The target is the toxin RelG from Flavisolibacter ginsenosidimutans.

Target sequence: MYKVFVSEKVENEVKKIPIQYAKKIVEKINLLSENPRPYGNNKLSGFDNLYRIRVGIYRIIYTIEDEILTVEVVKVDHRNSAYK

Starting minibinder sequence: MLDKLKRLREIVENLRPGTFLESAQKLTLDVIDMVIGSGNVTEEDVKTFDNILVIMLRAMRSQ

The two are predicted to dock like this:
Amino acid sequence: MYKVFVSEKVENEVKKIPIQYAKKIVEKINLLSENPRPYGNNKLSGFDNLYRIRVGIYRIIYTIEDEILTVEVVKVDHRNSAYK
Amino acid sequence: MLDKLKRLREIVENLRPGTFLESAQKLTLDVIDMVIGSGNVTEEDVKTFDNILVIMLRAMRSQ
């Protein structure tokens, strides 16, 4: 099992997201404790430990540190399909 | 469904996950509060947070 850290900044970002997506985002964040590399994840090229999973028009950006079994959620934002 | 979600919230709030999931617990409670505040709590909502509770319990057990 992995430790999962969510910063206050990310918490505030999720509170601004429509409820239908916020529910799915929090579920996927909790699931990272069991599997930090779920089906559909993408490792971002050009970065050592940076990963992305998508939730509708939103994405969860997070890091994985396998040596200490830790995931840090760095950002939750939309994929900019609505230009907000 | 509201009463069920409120009971789930109480259970999640009283968990003591340590640093393992503490910030994920806080986020979960915040989103539960958003759903309660919407005035429309569905069976799907209750299932989603029940699944999250199960994940948290498994994580705490397997430390």

All structures and effects on binding described here come from computer prediction, not from laboratory experiments.

The first trial introduces p.Ala59Ile into the starting design, which serves as the template, meaning the best design so far. The variant's affinity probably sinks far below the template's. Ala59, in the binder's third helix, only grazes the target's Met1 and Ser33, whereas isoleucine rests against both. Elsewhere, binder Phe49 gains contact with target Lys23, but the binder's Leu21, Ile52 and Ile55 lose the target's Val4, Asn30 and Glu34, respectively. The branched side chain may fit only by shifting its neighbors. The mutation is dropped.

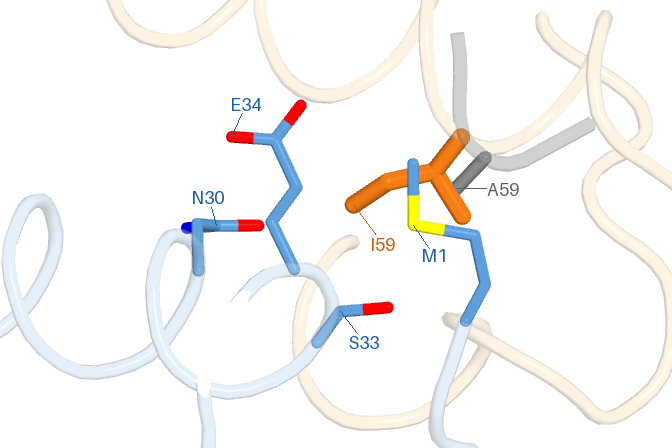
The p.Ala59Ile site, with the old side chain in gray, the new one in orange, and target Met1, Asn30, Ser33 and Glu34 in blue. Each close-up shows one of several predicted models, with close polar atoms joined by dashes; the discussion ignores those that don't recur across predictions.

Binding after p.Leu27Lys + p.Thr48Ser is predicted to be far worse than the template's. Leu27, in the binder's second helix, nestles among the target's Val6, Glu11, Val14 and Val26, while Thr48, in its third helix, meets target Glu27. The variant cannot be placed reliably on the target, so its contacts are unknown. Burying a lysine charge among valines is a plausible cause, although the serine may contribute. The template stands.

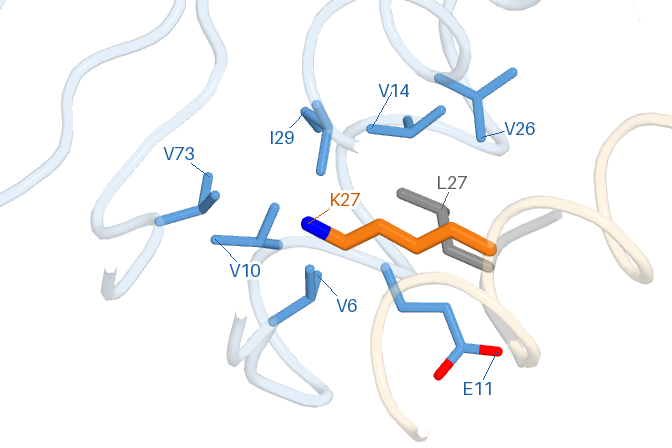
The p.Leu27Lys mutation, laid onto the earlier design's pose, near target Val6, Glu11, Val14 and Val26.

The mutation p.Asp30Arg likely leaves complex formation about as favorable as it is for the template. Asp30, in the binder's second helix, forms a salt bridge with target Lys15 but lies near the negative target Glu11. Arginine removes that repulsion, yet gives up the bridge and brings its own positive charge close to the lysine. One electrostatic compromise seems to replace another, and the template is retained.

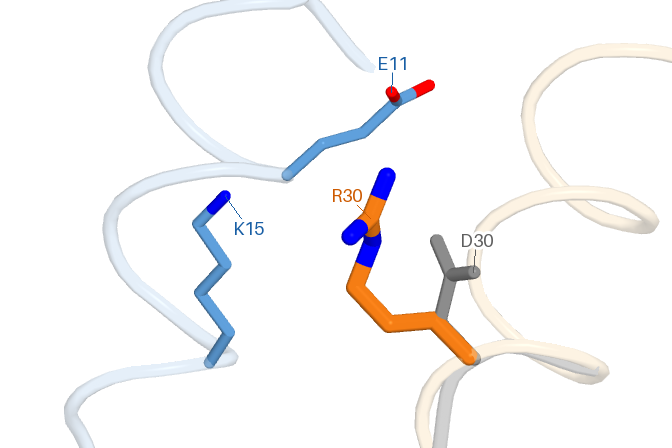
The p.Asp30Arg site beside target Glu11 and Lys15.

Following p.Ser62Val, predicted binding to the target is essentially unaltered. Near the end of the binder's third helix, serine and valine both lie against target Met1. The more hydrophobic side chain finds no new partner, which may explain the lack of benefit. The template keeps Ser62.

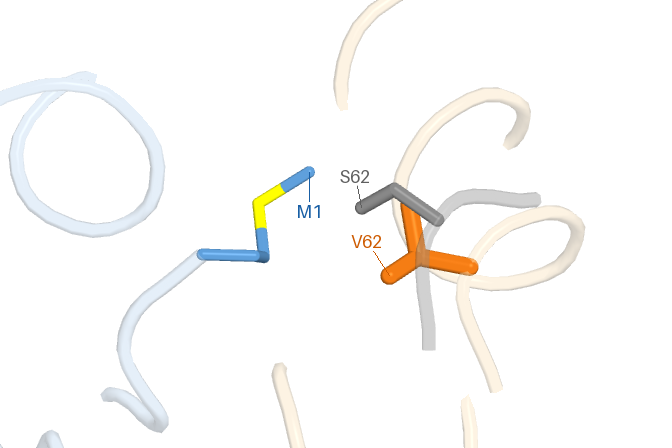
The p.Ser62Val site beside target Met1.

Introduced into the template, p.Phe49Tyr + p.Asn51Gly + p.Ala59Arg gives a computed affinity that is severely compromised. All three mutations lie in the binder's third helix. Tyr49 firms up a faint contact with target Val26, Gly51 loses a faint one with target Glu27, and Arg59 leans on target Met1 while hydrogen bonding to target Asn30 and Ser33. However, the loop before the binder's second helix loosens: Phe20 loses its backbone hydrogen bond to target Val4, and Leu21 loses contact with that same valine.

As with isoleucine earlier, bulk at binder position 59 may displace this loop, though glycine could also weaken the helix. None of these mutations is kept.

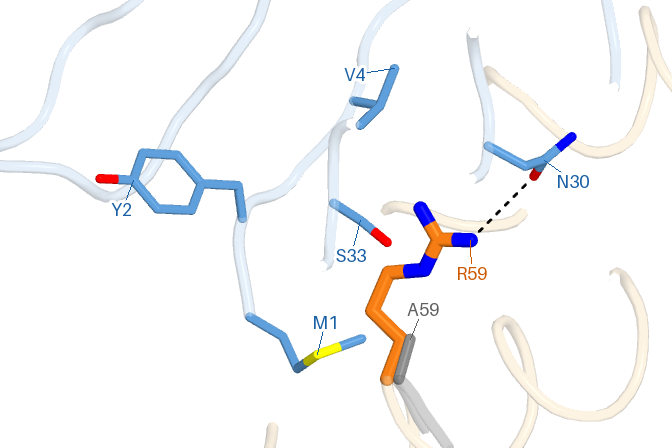
The p.Ala59Arg site with target Met1, Tyr2, Val4, Asn30 and Ser33.

Binding after p.Leu27Phe + p.Met34Glu is expected to be much poorer than the template's. In the binder's second helix, Leu27 occupies the target's valine patch and Met34 lies along target Lys15 and Ile19. No dependable arrangement of the variant complex emerges. An aromatic ring may fit the patch badly, and glutamate, though it could attract the lysine, is a poor partner for isoleucine. Their effects cannot be separated, and both are discarded.

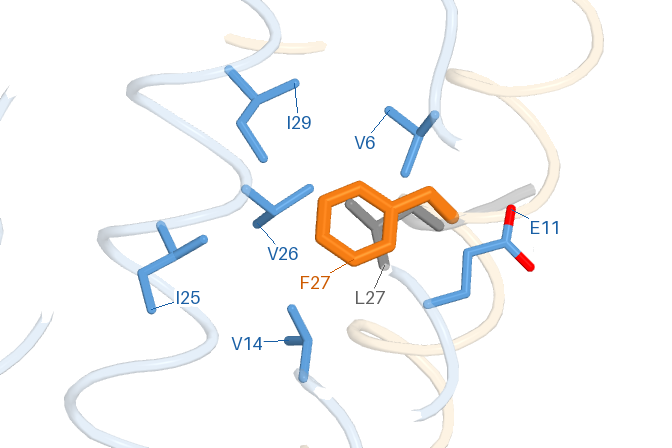
The p.Leu27Phe site among target Val6, Glu11, Val14, Ile25, Val26 and Ile29.

Relative to the template, p.Ser23Glu + p.Leu27Met + p.Phe49Leu likely disfavors complex formation strongly. Ser23, in the binder's second helix, hydrogen bonds to the backbone of target Val4 and Val6. Binder Leu27 sits in the valine patch, and binder Phe49 brushes target Lys23 and Val26. The variant's placement is again too uncertain to read. Glutamate is longer than serine and lacks its hydroxyl donor, so it may be unable to sit against that backbone, but either hydrophobic substitution could also matter. The template is unchanged.

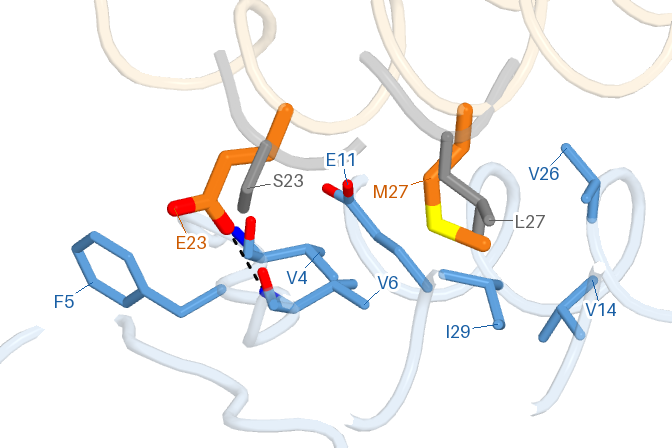
The p.Ser23Glu + p.Leu27Met sites with target Val4, Phe5, Val6, Val14 and Val26.

Following p.Leu21Asp + p.Val35Ala + p.Ile55Ala, modelled binding is greatly reduced. In the binder's loop, position 21 moves from target Val4 to target Lys3 and Phe5, and neighboring Phe20 loses its backbone hydrogen bond to the target. Binder position 35, in the second helix, switches from target Lys23 to Ile19. In the third helix, Ala55 scarcely reaches the target's Asn30, Leu31 and Glu34, which isoleucine covers. Some contacts form elsewhere, but apparently cannot make up for thinner hydrophobic packing and a dislodged loop. The variant is set aside.

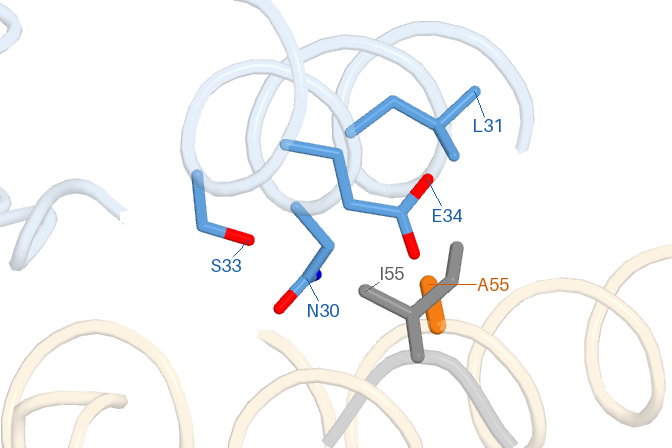
The p.Ile55Ala site facing target Asn30, Leu31, Ser33 and Glu34.

The p.Phe20Asn + p.Lys26His variant's affinity probably stays level with the template's. Asn20, in the binder's loop, gives up phenylalanine's contacts with target Met1 and Tyr2 but still touches target Lys3 and keeps the backbone bond to target Val4. In the second helix, binder His26 replaces a salt bridge to target Glu11 with a hydrogen bond. The aromatic ring appears dispensable, although opposing effects of the two mutations could cancel. Neither is adopted.

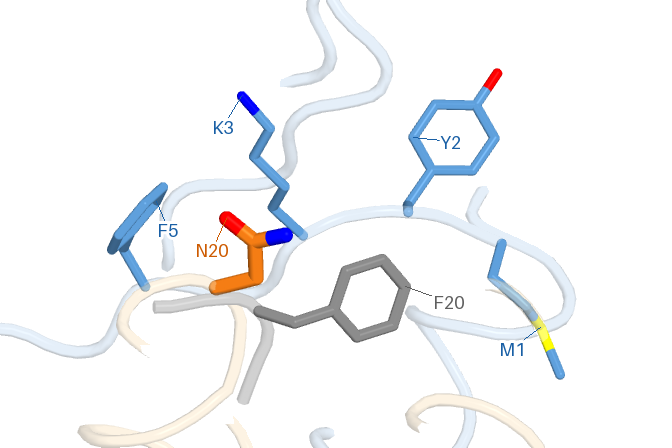
The p.Phe20Asn site with target Met1, Tyr2, Lys3 and Phe5.

Binding after p.Phe20Ala is predicted to be better than the template's. Like asparagine, alanine lets go of target Met1 and Tyr2 while preserving the contact with target Lys3 and the backbone bond to target Val4. Binder Phe49 also settles against target Lys23. Position 20 thus seems to contribute mainly through its backbone, and a small side chain may let the loop sit more comfortably along the target's strand. This variant becomes the template.

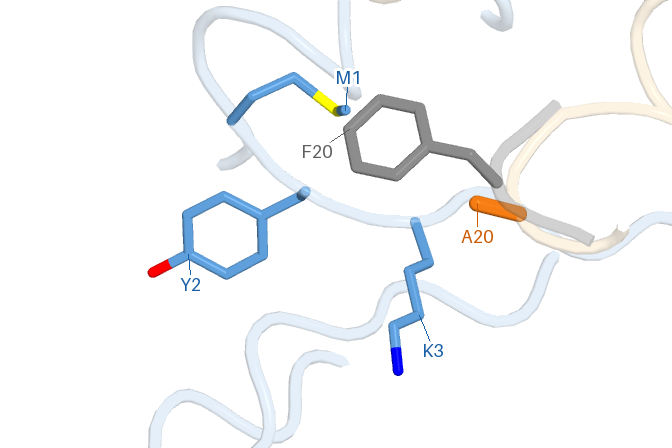
The p.Phe20Ala site with target Met1, Tyr2 and Lys3.

Introduced into this new template, p.Thr19Met + p.Ala24Ile + p.Lys26His lowers the predicted affinity. Met19, in the binder's loop, skims target Phe5 just as threonine does. In its second helix, Ile24 presses on target Val4, which alanine hardly reaches, and His26 loses the salt bridge to target Glu11. The backbone bond from binder Ala20 to target Val4 disappears, as does the bridge from binder Asp30 to target Lys15. Crowding near the strand and weaker charge pairing may both contribute. The mutations are dropped.

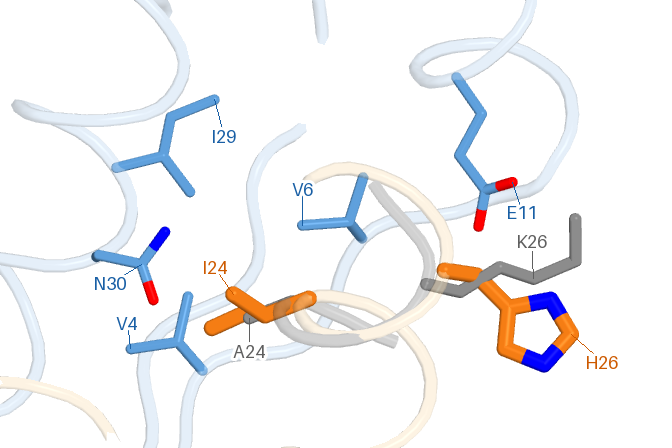
The p.Ala24Ile + p.Lys26His sites with target Val4, Val6, Glu11, Ile29 and Asn30.

On its own, p.Ala24Gln likely disfavors complex formation compared with the template. Glutamine turns alanine's marginal contacts into packing against target Val4 and a hydrogen bond to target Asn30, yet binder Ala20 again loses its backbone bond. Both larger residues tried at binder position 24 are accompanied by this loss, suggesting that a small side chain there lets the loop approach the strand. The template keeps Ala24.

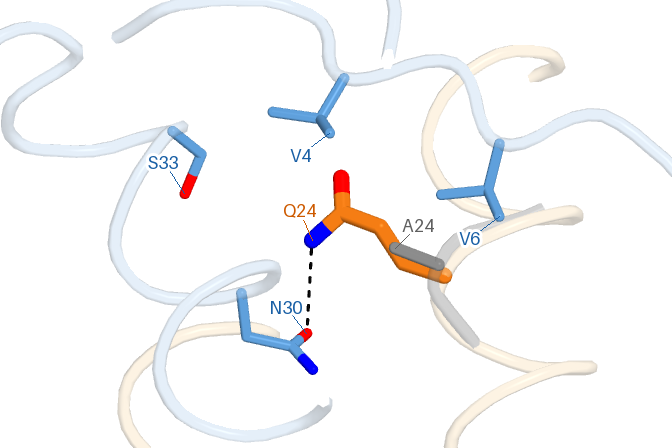
The p.Ala24Gln site with target Val4, Val6, Asn30 and Ser33.

Following p.Ser62Ala, computed binding is about the same as the template's. Binder Ser62 touches target Met1 only lightly in this template. Alanine makes fuller contact, while binder Ala59 loses contact with that methionine. Together with the valine trial, this suggests a tolerant position at the helix end. Serine stays.

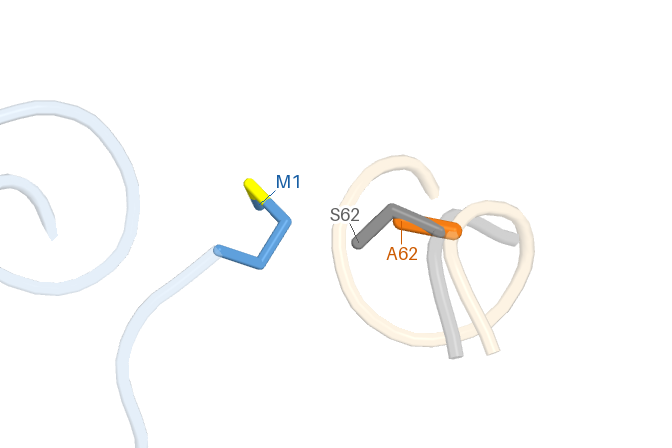
The p.Ser62Ala site beside target Met1.

Introduced into the template, p.Lys26Arg + p.Asp30Arg gives an improved predicted affinity. Binder Arg26 maintains the salt bridge to target Glu11 without lysine's unfavorable closeness to target Lys15. Binder Arg30 touches both target residues and removes a negative charge from beside the glutamate, though it trades a bridge to the lysine for a like-charge approach.

The pair may suit the surroundings of target Glu11 better. Since p.Asp30Arg alone is neutral in the starting design, the gain could come from Arg26 or from the combination in this background. Both mutations join p.Phe20Ala in the template.

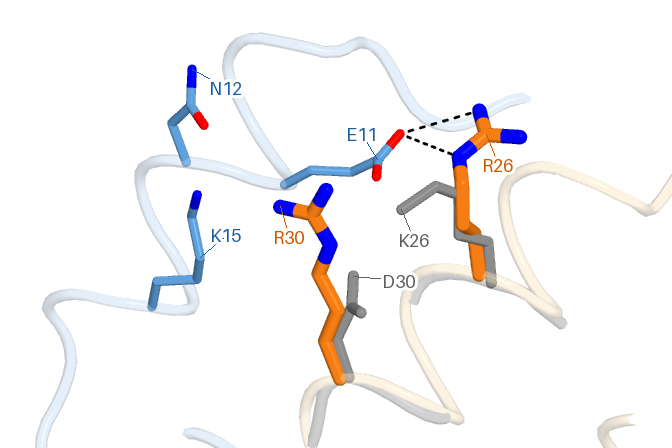
The p.Lys26Arg + p.Asp30Arg sites with target Glu11, Asn12 and Lys15.

The p.Glu10Ser + p.Ile11Arg + p.Ile55Val variant's affinity probably rises above the template's. Positions 10 and 11, in the binder's first helix, have no lasting contact with the target before or after mutation. Binder Val55 retains isoleucine's contacts with target Asn30, Leu31 and Glu34, unlike the earlier alanine, and binder Phe49 now rests on target Val26. A modest trim may help the third helix seat itself, or the first-helix mutations may act through the fold or overall charge. The contacts do not settle which. All three enter the template.

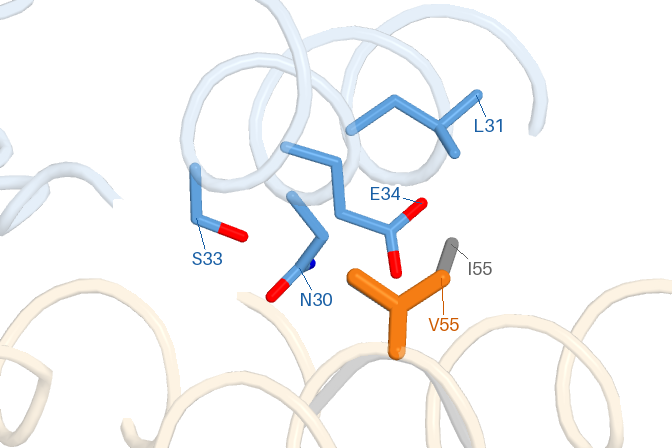
The p.Ile55Val site facing target Asn30, Leu31, Ser33 and Glu34.

Binding after p.Thr19Tyr + p.Met56Asn is predicted to be far worse than the template's. Both positions turn glancing contacts into definite ones: Tyr19, in the binder's loop, lies against target Phe5, and Asn56, in its third helix, hydrogen bonds to target Asn30. Binder Met34, however, withdraws from target Val14 and Lys15. These changes do not readily explain so large a drop, though a polar residue in place of Met56 might disturb the binder's own packing. Neither mutation is kept.

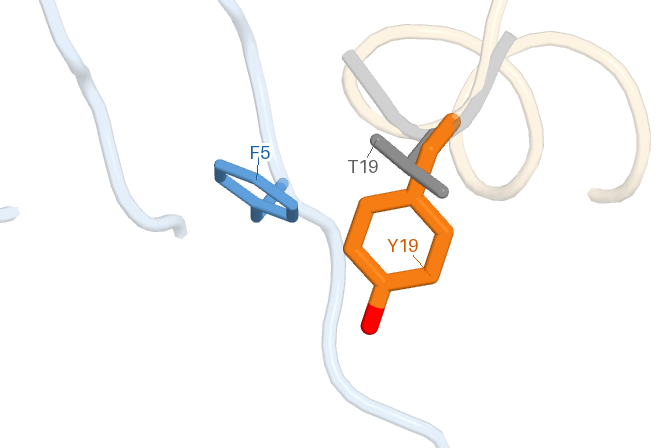
The p.Thr19Tyr site beside target Phe5.

The best design overall therefore carries p.Glu10Ser + p.Ile11Arg + p.Phe20Ala + p.Lys26Arg + p.Asp30Arg + p.Ile55Val. It is predicted to bind far better than the starting design, and its interface is modelled with confidence.

Final sequence: MLDKLKRLRSRVENLRPGTALESAQRLTLRVIDMVIGSGNVTEEDVKTFDNILVVMLRAMRSQ

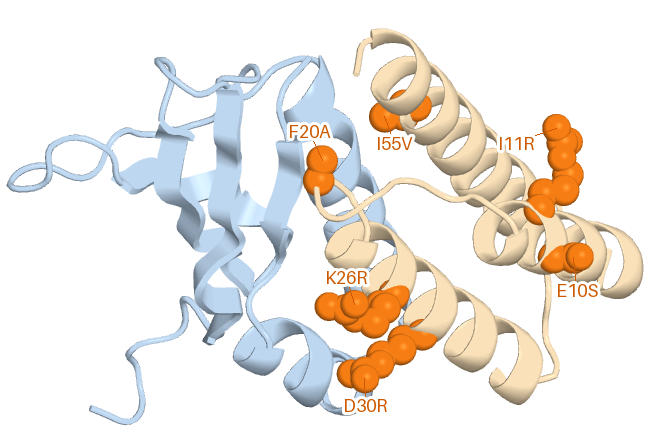
The final complex, with the target in pale blue, the binder in pale orange, and side chains that differ from the start as orange spheres.

Against RelG, the predictions favor a binder that stays close to the target's N-terminal strand. Binder Ala20 bonds to target Val4 backbone to backbone, binder Leu21 covers that valine, and binder Ser23 hydrogen bonds to the backbone of target Val6. Alanine is the preferred residue among those tried at binder positions 20, 24 and 59.

Along the target's helices, the favored design places binder Leu27 against target Val6, Val14 and Val26, with the binder's Val31, Met34, Val35, Phe49, Ile52 and Val55 extending the hydrophobic surface. Polar partners surround it. The arginines at binder positions 26 and 30 engage target Glu11, through a salt bridge and a hydrogen bond to its backbone, respectively. Binder Asp45 and Arg58 pair with target Lys23 and Glu34, and binder Thr28 and Asn51 hydrogen bond to target Asn30 and Glu27, although no trial isolates these interactions. Binder position 62 accepts serine, alanine or valine.

The predictions argue against bulk at binder positions 24 and 59. They also disfavor replacing the binder's Leu27, putting acidic residues at positions 21, 23 or 34, and cutting position 55 back to alanine, though this evidence comes only from combined mutations. Above all, they favor preserving the backbone bond and the central hydrophobic packing over adding side-chain contacts at their expense.